# Side-chain changes in a minibinder against a metal-binding protein

The target was a metal-binding protein.

Target sequence: MKNTKAIVLGMTLLLNSVAGYAADKFPMIMTYKSPTCGCCSEWIKHMEDNGFQVMAHDVQDMGKYKQKANLPYGTGSCHTSFVGGYAIEGHVPASDVVRLLTEKPDFRGITVPGMPMGSPGMEYGDQKDAYQTIAYKKDGSMSVFASH

Starting binder: MLEKLIEKLKKAFKEKDEKEFNKTIKEIFEELEKKLKNKKLGKEKKRNIEFAQYIADYLELLFYQYKNGGLKVDEKVFESAAERILKLVQ

Co-folded model of the target and the binder:
């Protein structure tokens, strides 16, 4: 099957398109948040500015999605997302998500617990907290994925 | 009240004082739950207190890891997270 859809009237400089699949694109991020989470919206914008498509869902029961994400105790944040079979919890920098999807390590997901000042979507004034992105497996084992 | 509890928690963390840490974090959870029972809370304030509860869970995780030599814990990460609770519920 030919990948001819990327450039409809493109002459000799047809862009190399992948056949409607996201093989050269990241999968869509599915984000679950409470209806009143303004900082969640700022994180979504950060991800979109970095080339991700995000589908956001306002939900009443955040615990359901944190359970689906297999989050170890103490690793939760204000929103829970899923991409490429990984869970992404909280204000994770796009660079960490890109690294995750590129390296495809054997983790359940990554989390930035809490809402650290200066993490993506939490850039208020000059305040910047130290924070870590933590990788975890379904068995609850954890490691530092990145330090910020 | 909560500010004093956060300062006690930081000290207990640095000293690896499990008994004092566990007592203090329990008091912090109790204060956060008490604030949630205020029926006059707006939606944003309620959400912020719930976020503070997530951070309190994280502080327990960090203490366990710090005390037991698990995940490498930067003291500044703990301190920043603890101060976040105060900012959320002011």
């Amino acid at each position: 099957m030919k990948n001819t859809k990327a450039i409809v009237l493109g002459m000799t400089l047809l862009l190399n398109s992948v056949a409607g699949y996201a093989a050269d694109k990241f999968p869509m991020i599915m984000t679950y948040k409470s209806p009143t989470c303004g900082c969640c919206s700022e994180w979504i914008k950060h991800m979109e500015d970095n080339g991700f498509q995000v589908m956001a869902h306002d939900v009443q029961d955040m615990g359901k999605y944190k359970q689906k994400a297999n989050l170890p105790y103490g690793t939760g944040s204000c929103h829970t997302s899923f991409v490429g079979g990984y869970a992404i919890e909280g204000h994770v920098p796009a660079s960490d998500v890109v690294r995750l999807l590129t390296e495809k390590p054997d983790f359940r997901g990554i989390t930035v617990p809490g809402m650290p000042m200066g993490s993506p979507g939490m850039e208020y004034g000059d305040q910047k907290d130290a924070y870590q992105t933590i990788a975890y497996k379904k068995d609850g084992s954890m490691s530092v994925f990145a330090s910020h | 009240m909560l500010e004093k509890l956060i300062e006690k928690l930081k000290k207990a963390f640095k000293e690896k004082d499990e008994k004092e840490f566990n007592k203090t974090i329990k008091e912090i959870f109790e204060e956060l739950e008490k604030k949630l029972k205020n029926k006059k809370l707006g939606k944003e304030k309620k959400r912020n207190i719930e976020f503070a509860q997530y951070i309190a869970d994280y502080l327990e995780l960090l203490f366990y890891q710090y005390k037991n030599g698990g995940l490498k814990v930067d003291e500044k990460v703990f301190e920043s997270a603890a101060e976040r609770i105060l900012k959320l519920v002011q």

Every structure and binding outcome here was computed, and nothing was measured experimentally.

## Helix 4 and the middle of helix 3

The first mutant was V77F, on the binder's helix 4, where valine rested against target A130, Y131 and Q132. The predicted effect was strongly negative. No reliable binding pose emerged, perhaps because this particular parent could not accommodate the larger ring, and the starting design remained the parent.

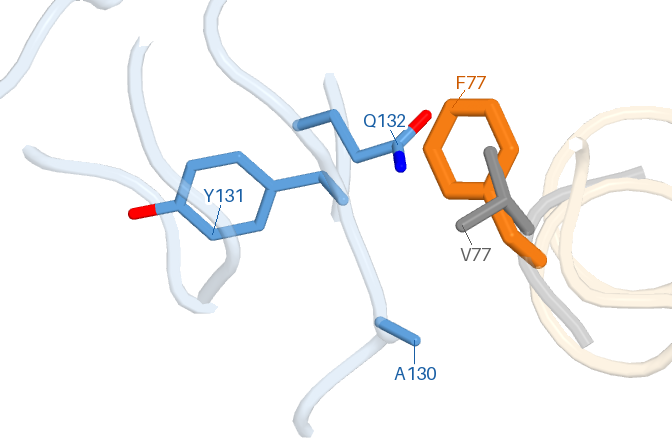
V77F beside target A130, Y131 and Q132, with the old side chain in gray, the new one in orange and target residues in blue. Only one of the repeated predictions is pictured each time, with dashes for its possible hydrogen bonds; only those that persist from model to model count as bonds in the text.

R84M changed a helix 4 arginine that hydrogen-bonded to the backbone of target M115 and lay against M117. Predicted affinity was much lower, and the complex became uncertain. Methionine keeps a long, flexible chain but lacks arginine's charge and hydrogen-bond donors, so nonpolar contact alone was probably insufficient.

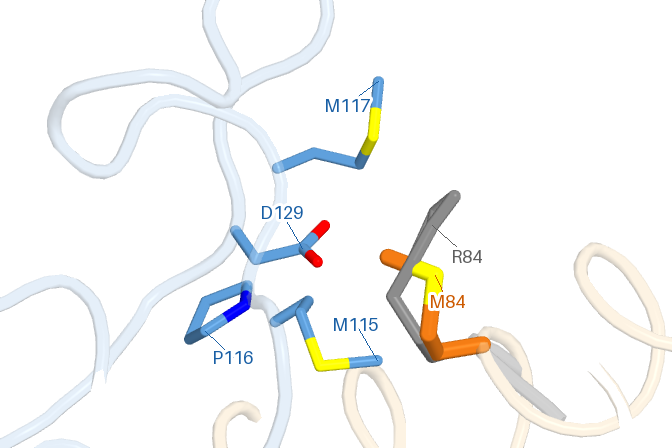
R84M with target M115, P116, M117 and D129.

On helix 3, Y58I replaced a tyrosine that touched target P113. This was predicted to be highly deleterious, leaving no convincing pose. Tyrosine can lay its flat ring against proline while presenting a polar tip, and the short, branched isoleucine presumably could not reproduce that fit.

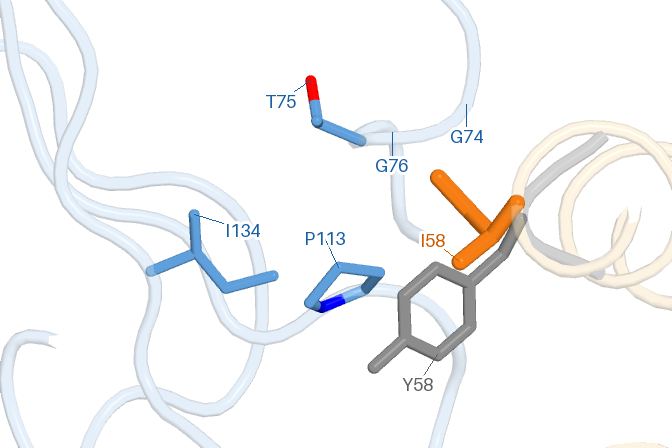
Y58I near target G74, T75, G76, P113 and I134.

## Along helix 3 and back to helix 4

K46S shortened a helix 3 lysine that had no lasting contact with the target. Predicted affinity was higher, and this mutant became the parent. The serine made no steady contact either, but binder Y54 now reached target M115, and binder R84 settled against M115 and P116. The benefit seemed indirect, possibly a small shift in how the helices sat.

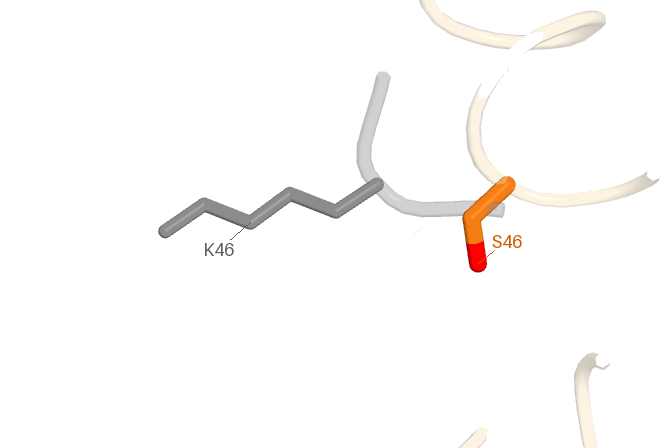
K46S, with no target residue close enough to show.

Next came L61T, at a helix 3 leucine that lay against target G74 and M142. The change was predicted to be neutral and was not kept. Threonine held on to M142 and hydrogen-bonded to the backbone of target Y73, while binder R84 lost its packing against M115 and P116. The new polar contact may have roughly offset the lost packing.

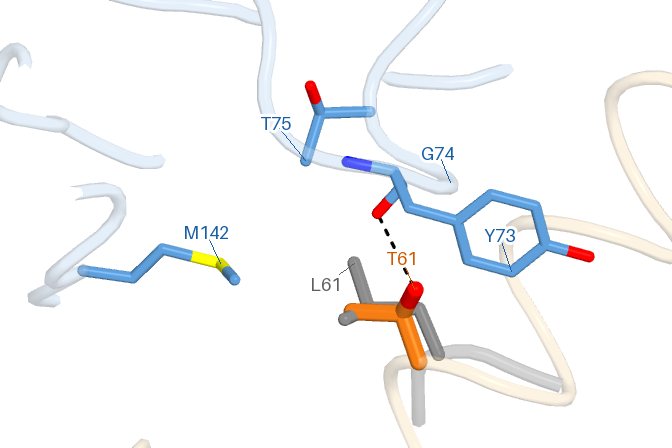
L61T among target Y73, G74, T75 and M142.

S80R put arginine in place of a helix 4 serine that touched target D129. The predicted effect was large and negative, with no dependable pose for the complex. Arginine can pair with aspartate, but the serine was already within reach of D129, so a much longer side chain may have had too little room.

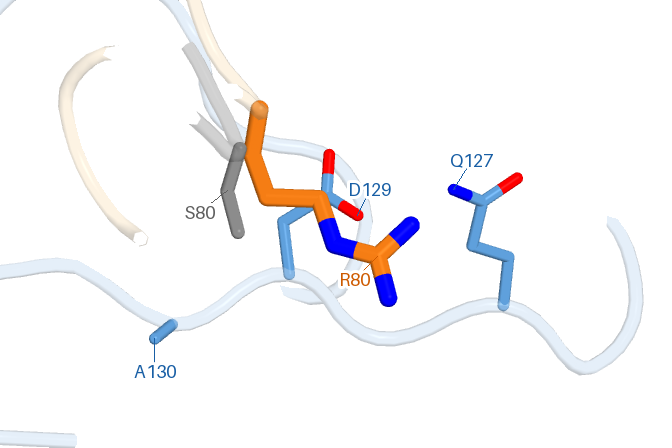
S80R near target Q127, D129 and A130.

V77F was then made in the parent carrying K46S, where the valine still touched target A130, Y131 and Q132. Predicted affinity was much higher, and K46S/V77F became the parent. The phenylalanine lay against target P116 and D129 instead. Binder R47 gained a hydrogen bond to target T36, F51 traded target C39 for C37, and Y54 traded M115 for G76, while binder L71 lost M142.

An aromatic ring against proline was a plausible source of the gain. Since the two V77F mutants differed only at position 46, the benefit apparently depended on K46S, although the contacts did not reveal how.

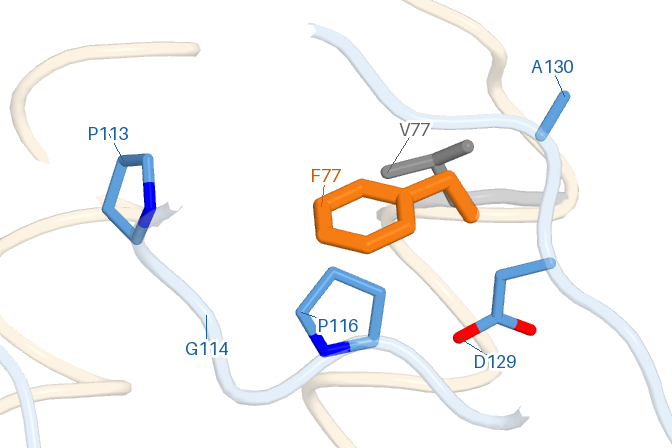
V77F with target P113, G114, P116, D129 and A130.

## Early helix 3 and helix 2

K45Q removed the charge from another helix 3 lysine with no persistent target contact. It was predicted to be strongly deleterious, and no trustworthy pose was found. The contacts offered no explanation, though the lysine might have mattered to the binder's own structure or charge balance.

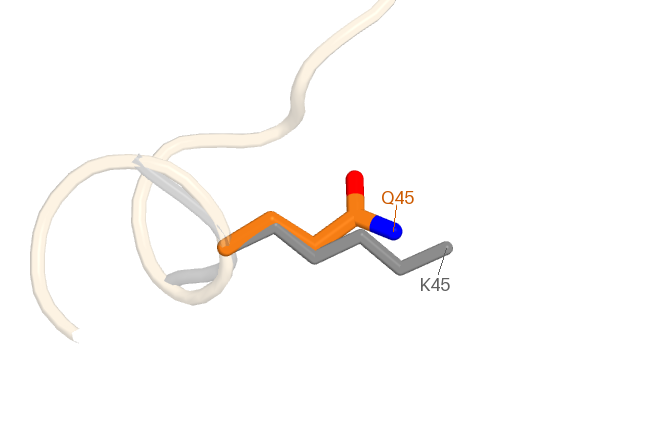
K45Q, which has no target residue near enough to draw.

Further along helix 3, I55E replaced an isoleucine resting on target G114 and M115. Predicted affinity was lower, so isoleucine stayed. Glutamate still touched G114 and hydrogen-bonded to the M115 backbone, but binder R47 lost a hydrogen bond to target T36 and Y58 lost target G74. Binder F51 slid from target C37 back to C39, while Y54 regained M115 and L71 regained M142. The cost of burying a charge in a largely nonpolar spot probably outweighed the new bond.

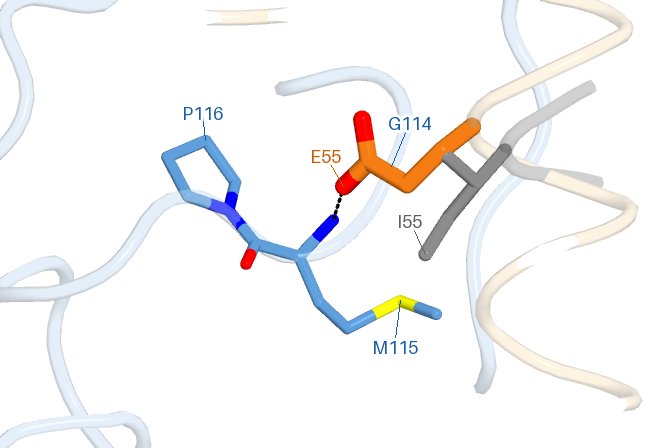
I55E next to target G114, M115 and P116.

L36F enlarged a leucine on the binder's helix 2 that had no steady contact with the target. The predicted effect was positive, making K46S/V77F/L36F the parent. Phenylalanine also stayed clear of the target, and no contacts changed elsewhere. Better packing within the binder was one possibility, but the interface itself did not explain the gain.

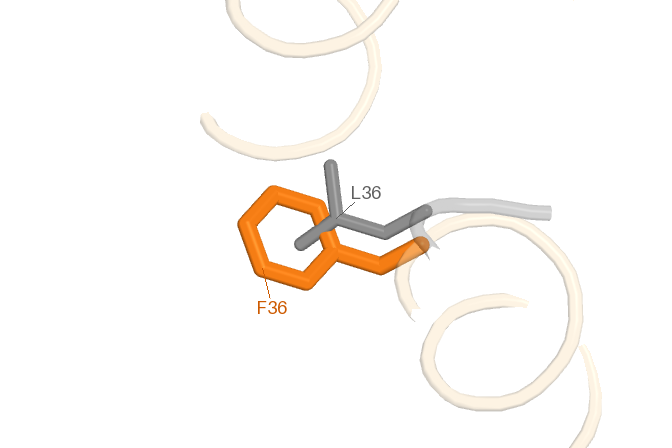
L36F, with no target residue close enough to appear.

## The side facing target Y73 and G74

Y58H altered the tyrosine that by now touched target G74, P113 and G114. Predicted affinity fell sharply, and the binder could not be placed with confidence. Histidine is aromatic but smaller, so it probably could not span the same stretch of target surface.

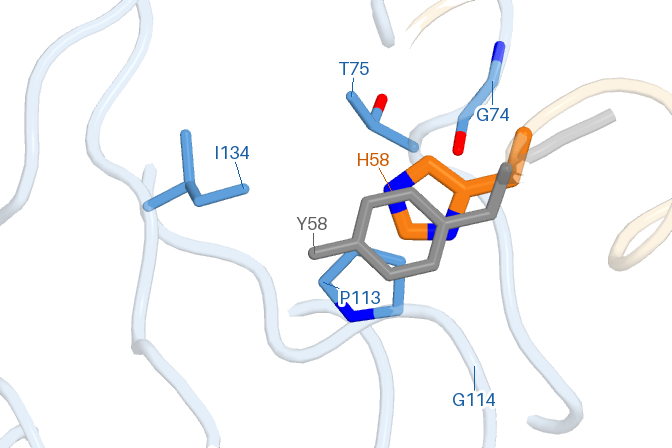
Y58H with target G74, T75, P113, G114 and I134.

D57L replaced a helix 3 aspartate that both lay against target Y73 and hydrogen-bonded to it. The predicted effect was strongly negative, with no well-defined complex. Leucine is of broadly similar size and shape but cannot accept a hydrogen bond, which suggested that the carboxylate was what mattered.

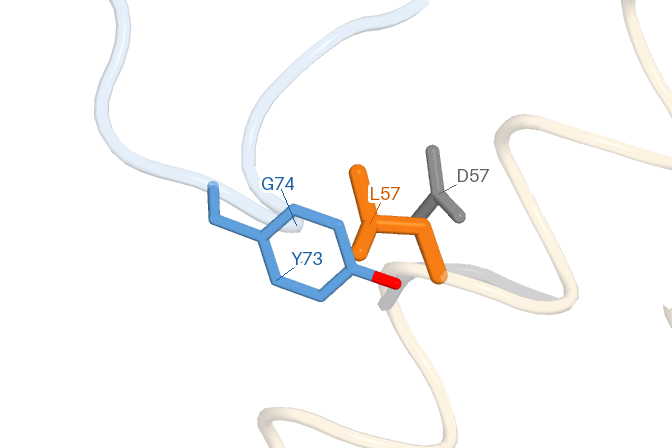
D57L beside target Y73 and G74.

One helical turn away, E60F changed a glutamate that also touched and hydrogen-bonded to target Y73. This mutant was predicted to be highly deleterious. The new ring only grazed Y73. Binder R47 lost its bond to the target T36 backbone, and both R47 and F51 lost C37, although F51 picked up C39 and Y54 picked up C78 and M115. Phenylalanine seemed to sacrifice the hydrogen bond without offering useful ring stacking in return.

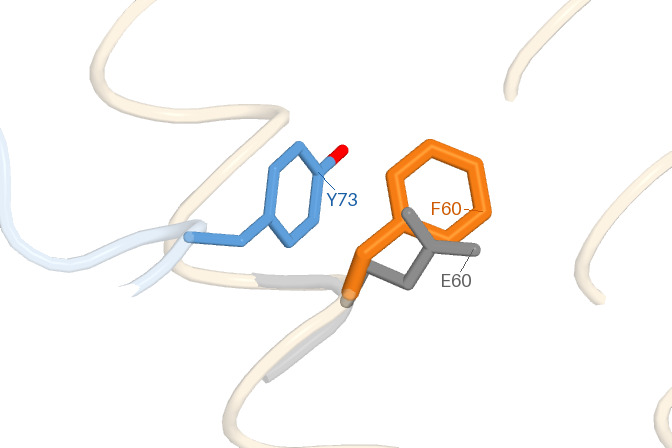
E60F and target Y73.

E60L tested a smaller hydrophobic residue in place of the same glutamate and its bond to target Y73. Predicted affinity was lower, though the drop was less severe than with phenylalanine. Leucine still packed against Y73, and the other contacts held. That retained packing probably softened the loss but could not replace the hydrogen bond. Glutamate was kept.

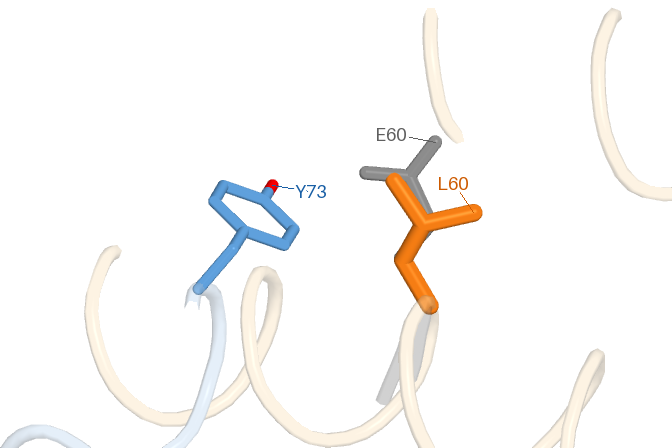
E60L next to target Y73.

## The binding face of helix 3

Y54G removed the side chain of a tyrosine that lay across target K66, G76 and S77. The predicted effect was large and negative, and no credible pose remained. Glycine takes away a broad contact surface and also tends to destabilize helices, so either could have contributed.

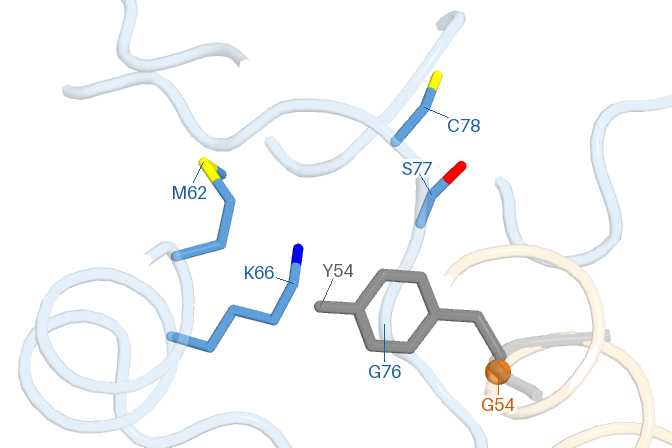
Y54G near target M62, K66, G76, S77 and C78.

L61W put tryptophan where leucine touched target G74 and M142. Predicted affinity was far lower. The ring kept those contacts and added target T75 and I134, and binder F51 gained C39. However, Y54 lost target G76, Y58 lost G74, and R84 lost its bond to the M115 backbone. Given that the smaller threonine had been tolerated, tryptophan probably wedged its neighbors away from the target.

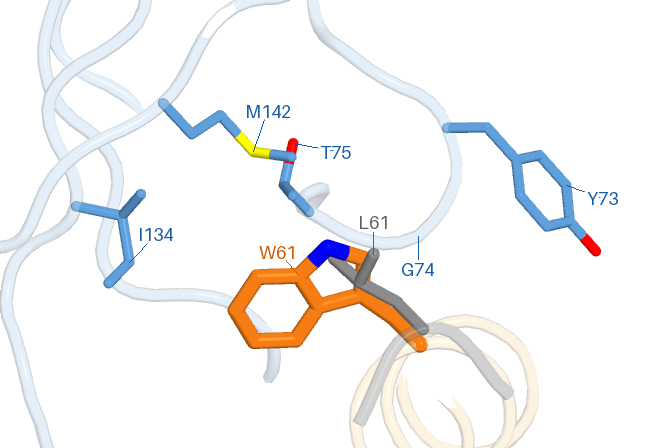
L61W among target Y73, G74, T75, I134 and M142.

F51V shrank a phenylalanine that contacted target C37, C78 and M115. It was predicted to be strongly deleterious. Valine reached only M115, and binder R47 lost both C37 and its bond to the T36 backbone. The large ring apparently covered this sulfur-rich patch and helped hold the nearby arginine in place.

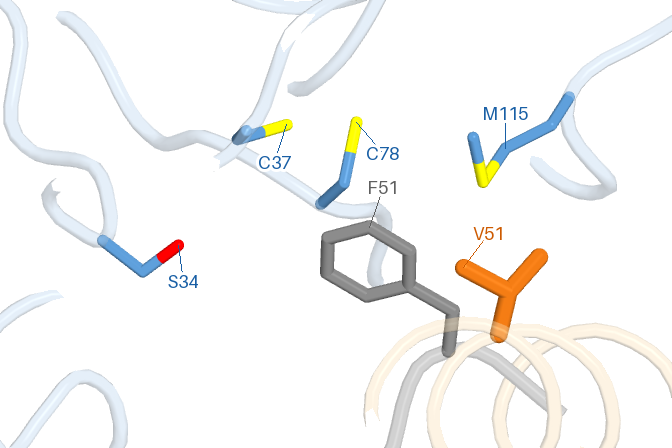
F51V with target S34, C37, C78 and M115.

D57V returned to the aspartate that touched and hydrogen-bonded to target Y73. Predicted affinity was much lower, and the pose was unresolved. Like leucine, valine offered no hydrogen-bond acceptor, which strengthened the inference that this position needed a polar partner for Y73.

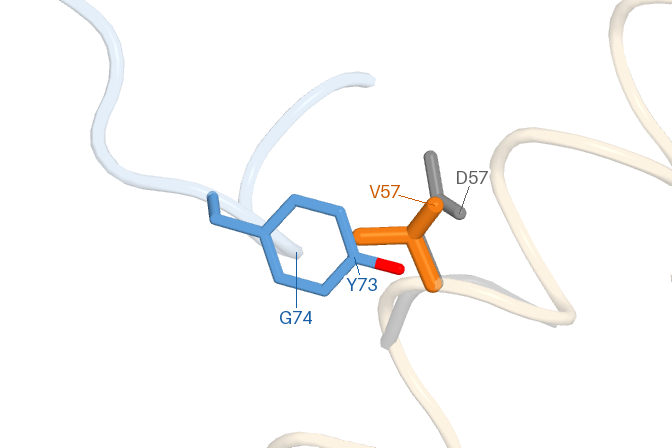
D57V beside target Y73 and G74.

Y58F removed just the hydroxyl from the tyrosine lying on target G74, P113 and G114. The predicted effect was strongly negative. Phenylalanine kept P113 and G114 but lost G74. Together with the isoleucine and histidine mutants, this suggested that both the ring and its hydroxyl mattered, although no steady hydrogen bond from that hydroxyl to the target was seen.

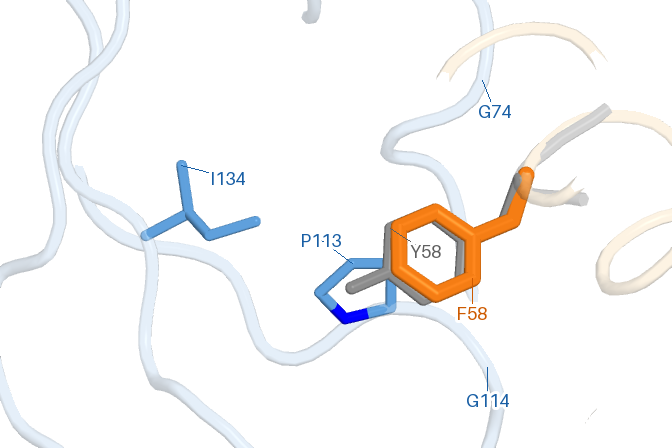
Y58F near target G74, P113, G114 and I134.

## The complete interface

The best design was L36F/K46S/V77F, with a confidently modelled interface and much higher predicted affinity than the starting binder.

Final binder: MLEKLIEKLKKAFKEKDEKEFNKTIKEIFEELEKKFKNKKLGKEKSRNIEFAQYIADYLELLFYQYKNGGLKVDEKFFESAAERILKLVQ

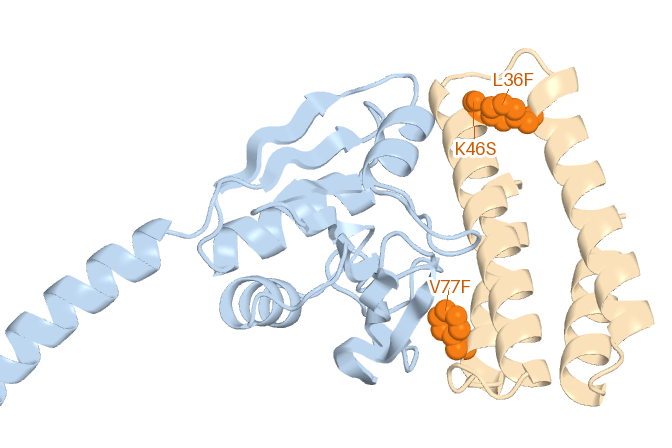
The final complex, with the target in pale blue, the binder in pale orange and side chains that differ from the start as orange spheres.

On helix 3, the predictions favored large aromatics: F51 over target C37, C78 and M115, Y54 over K66, G76 and S77, and specifically tyrosine at 58 over G74, P113 and G114. They preferred nonpolar I55 against target G114 and M115, a modestly sized residue at 61, and the hydrogen-bonding acids D57 and E60 beside target Y73. Binder R47 held target T36 and C37, and L71 touched I134 and S143, though neither was varied.

On helix 4, they favored F77 against target P116 and D129, provided K46S was present, and the small S80, which ended up hydrogen-bonded to D129. They also favored R84, which in the final model bonded to the backbone of target G114 and M115 and formed a salt bridge with D129.

The changes to avoid, according to the predictions, were shrinking the aromatics, swapping the acids or R84 for hydrophobic residues, placing an acid at 55, and adding bulk at 61 or 80. Away from the target they favored F36, S46 and the original K45, so positions without direct contacts also deserved attention.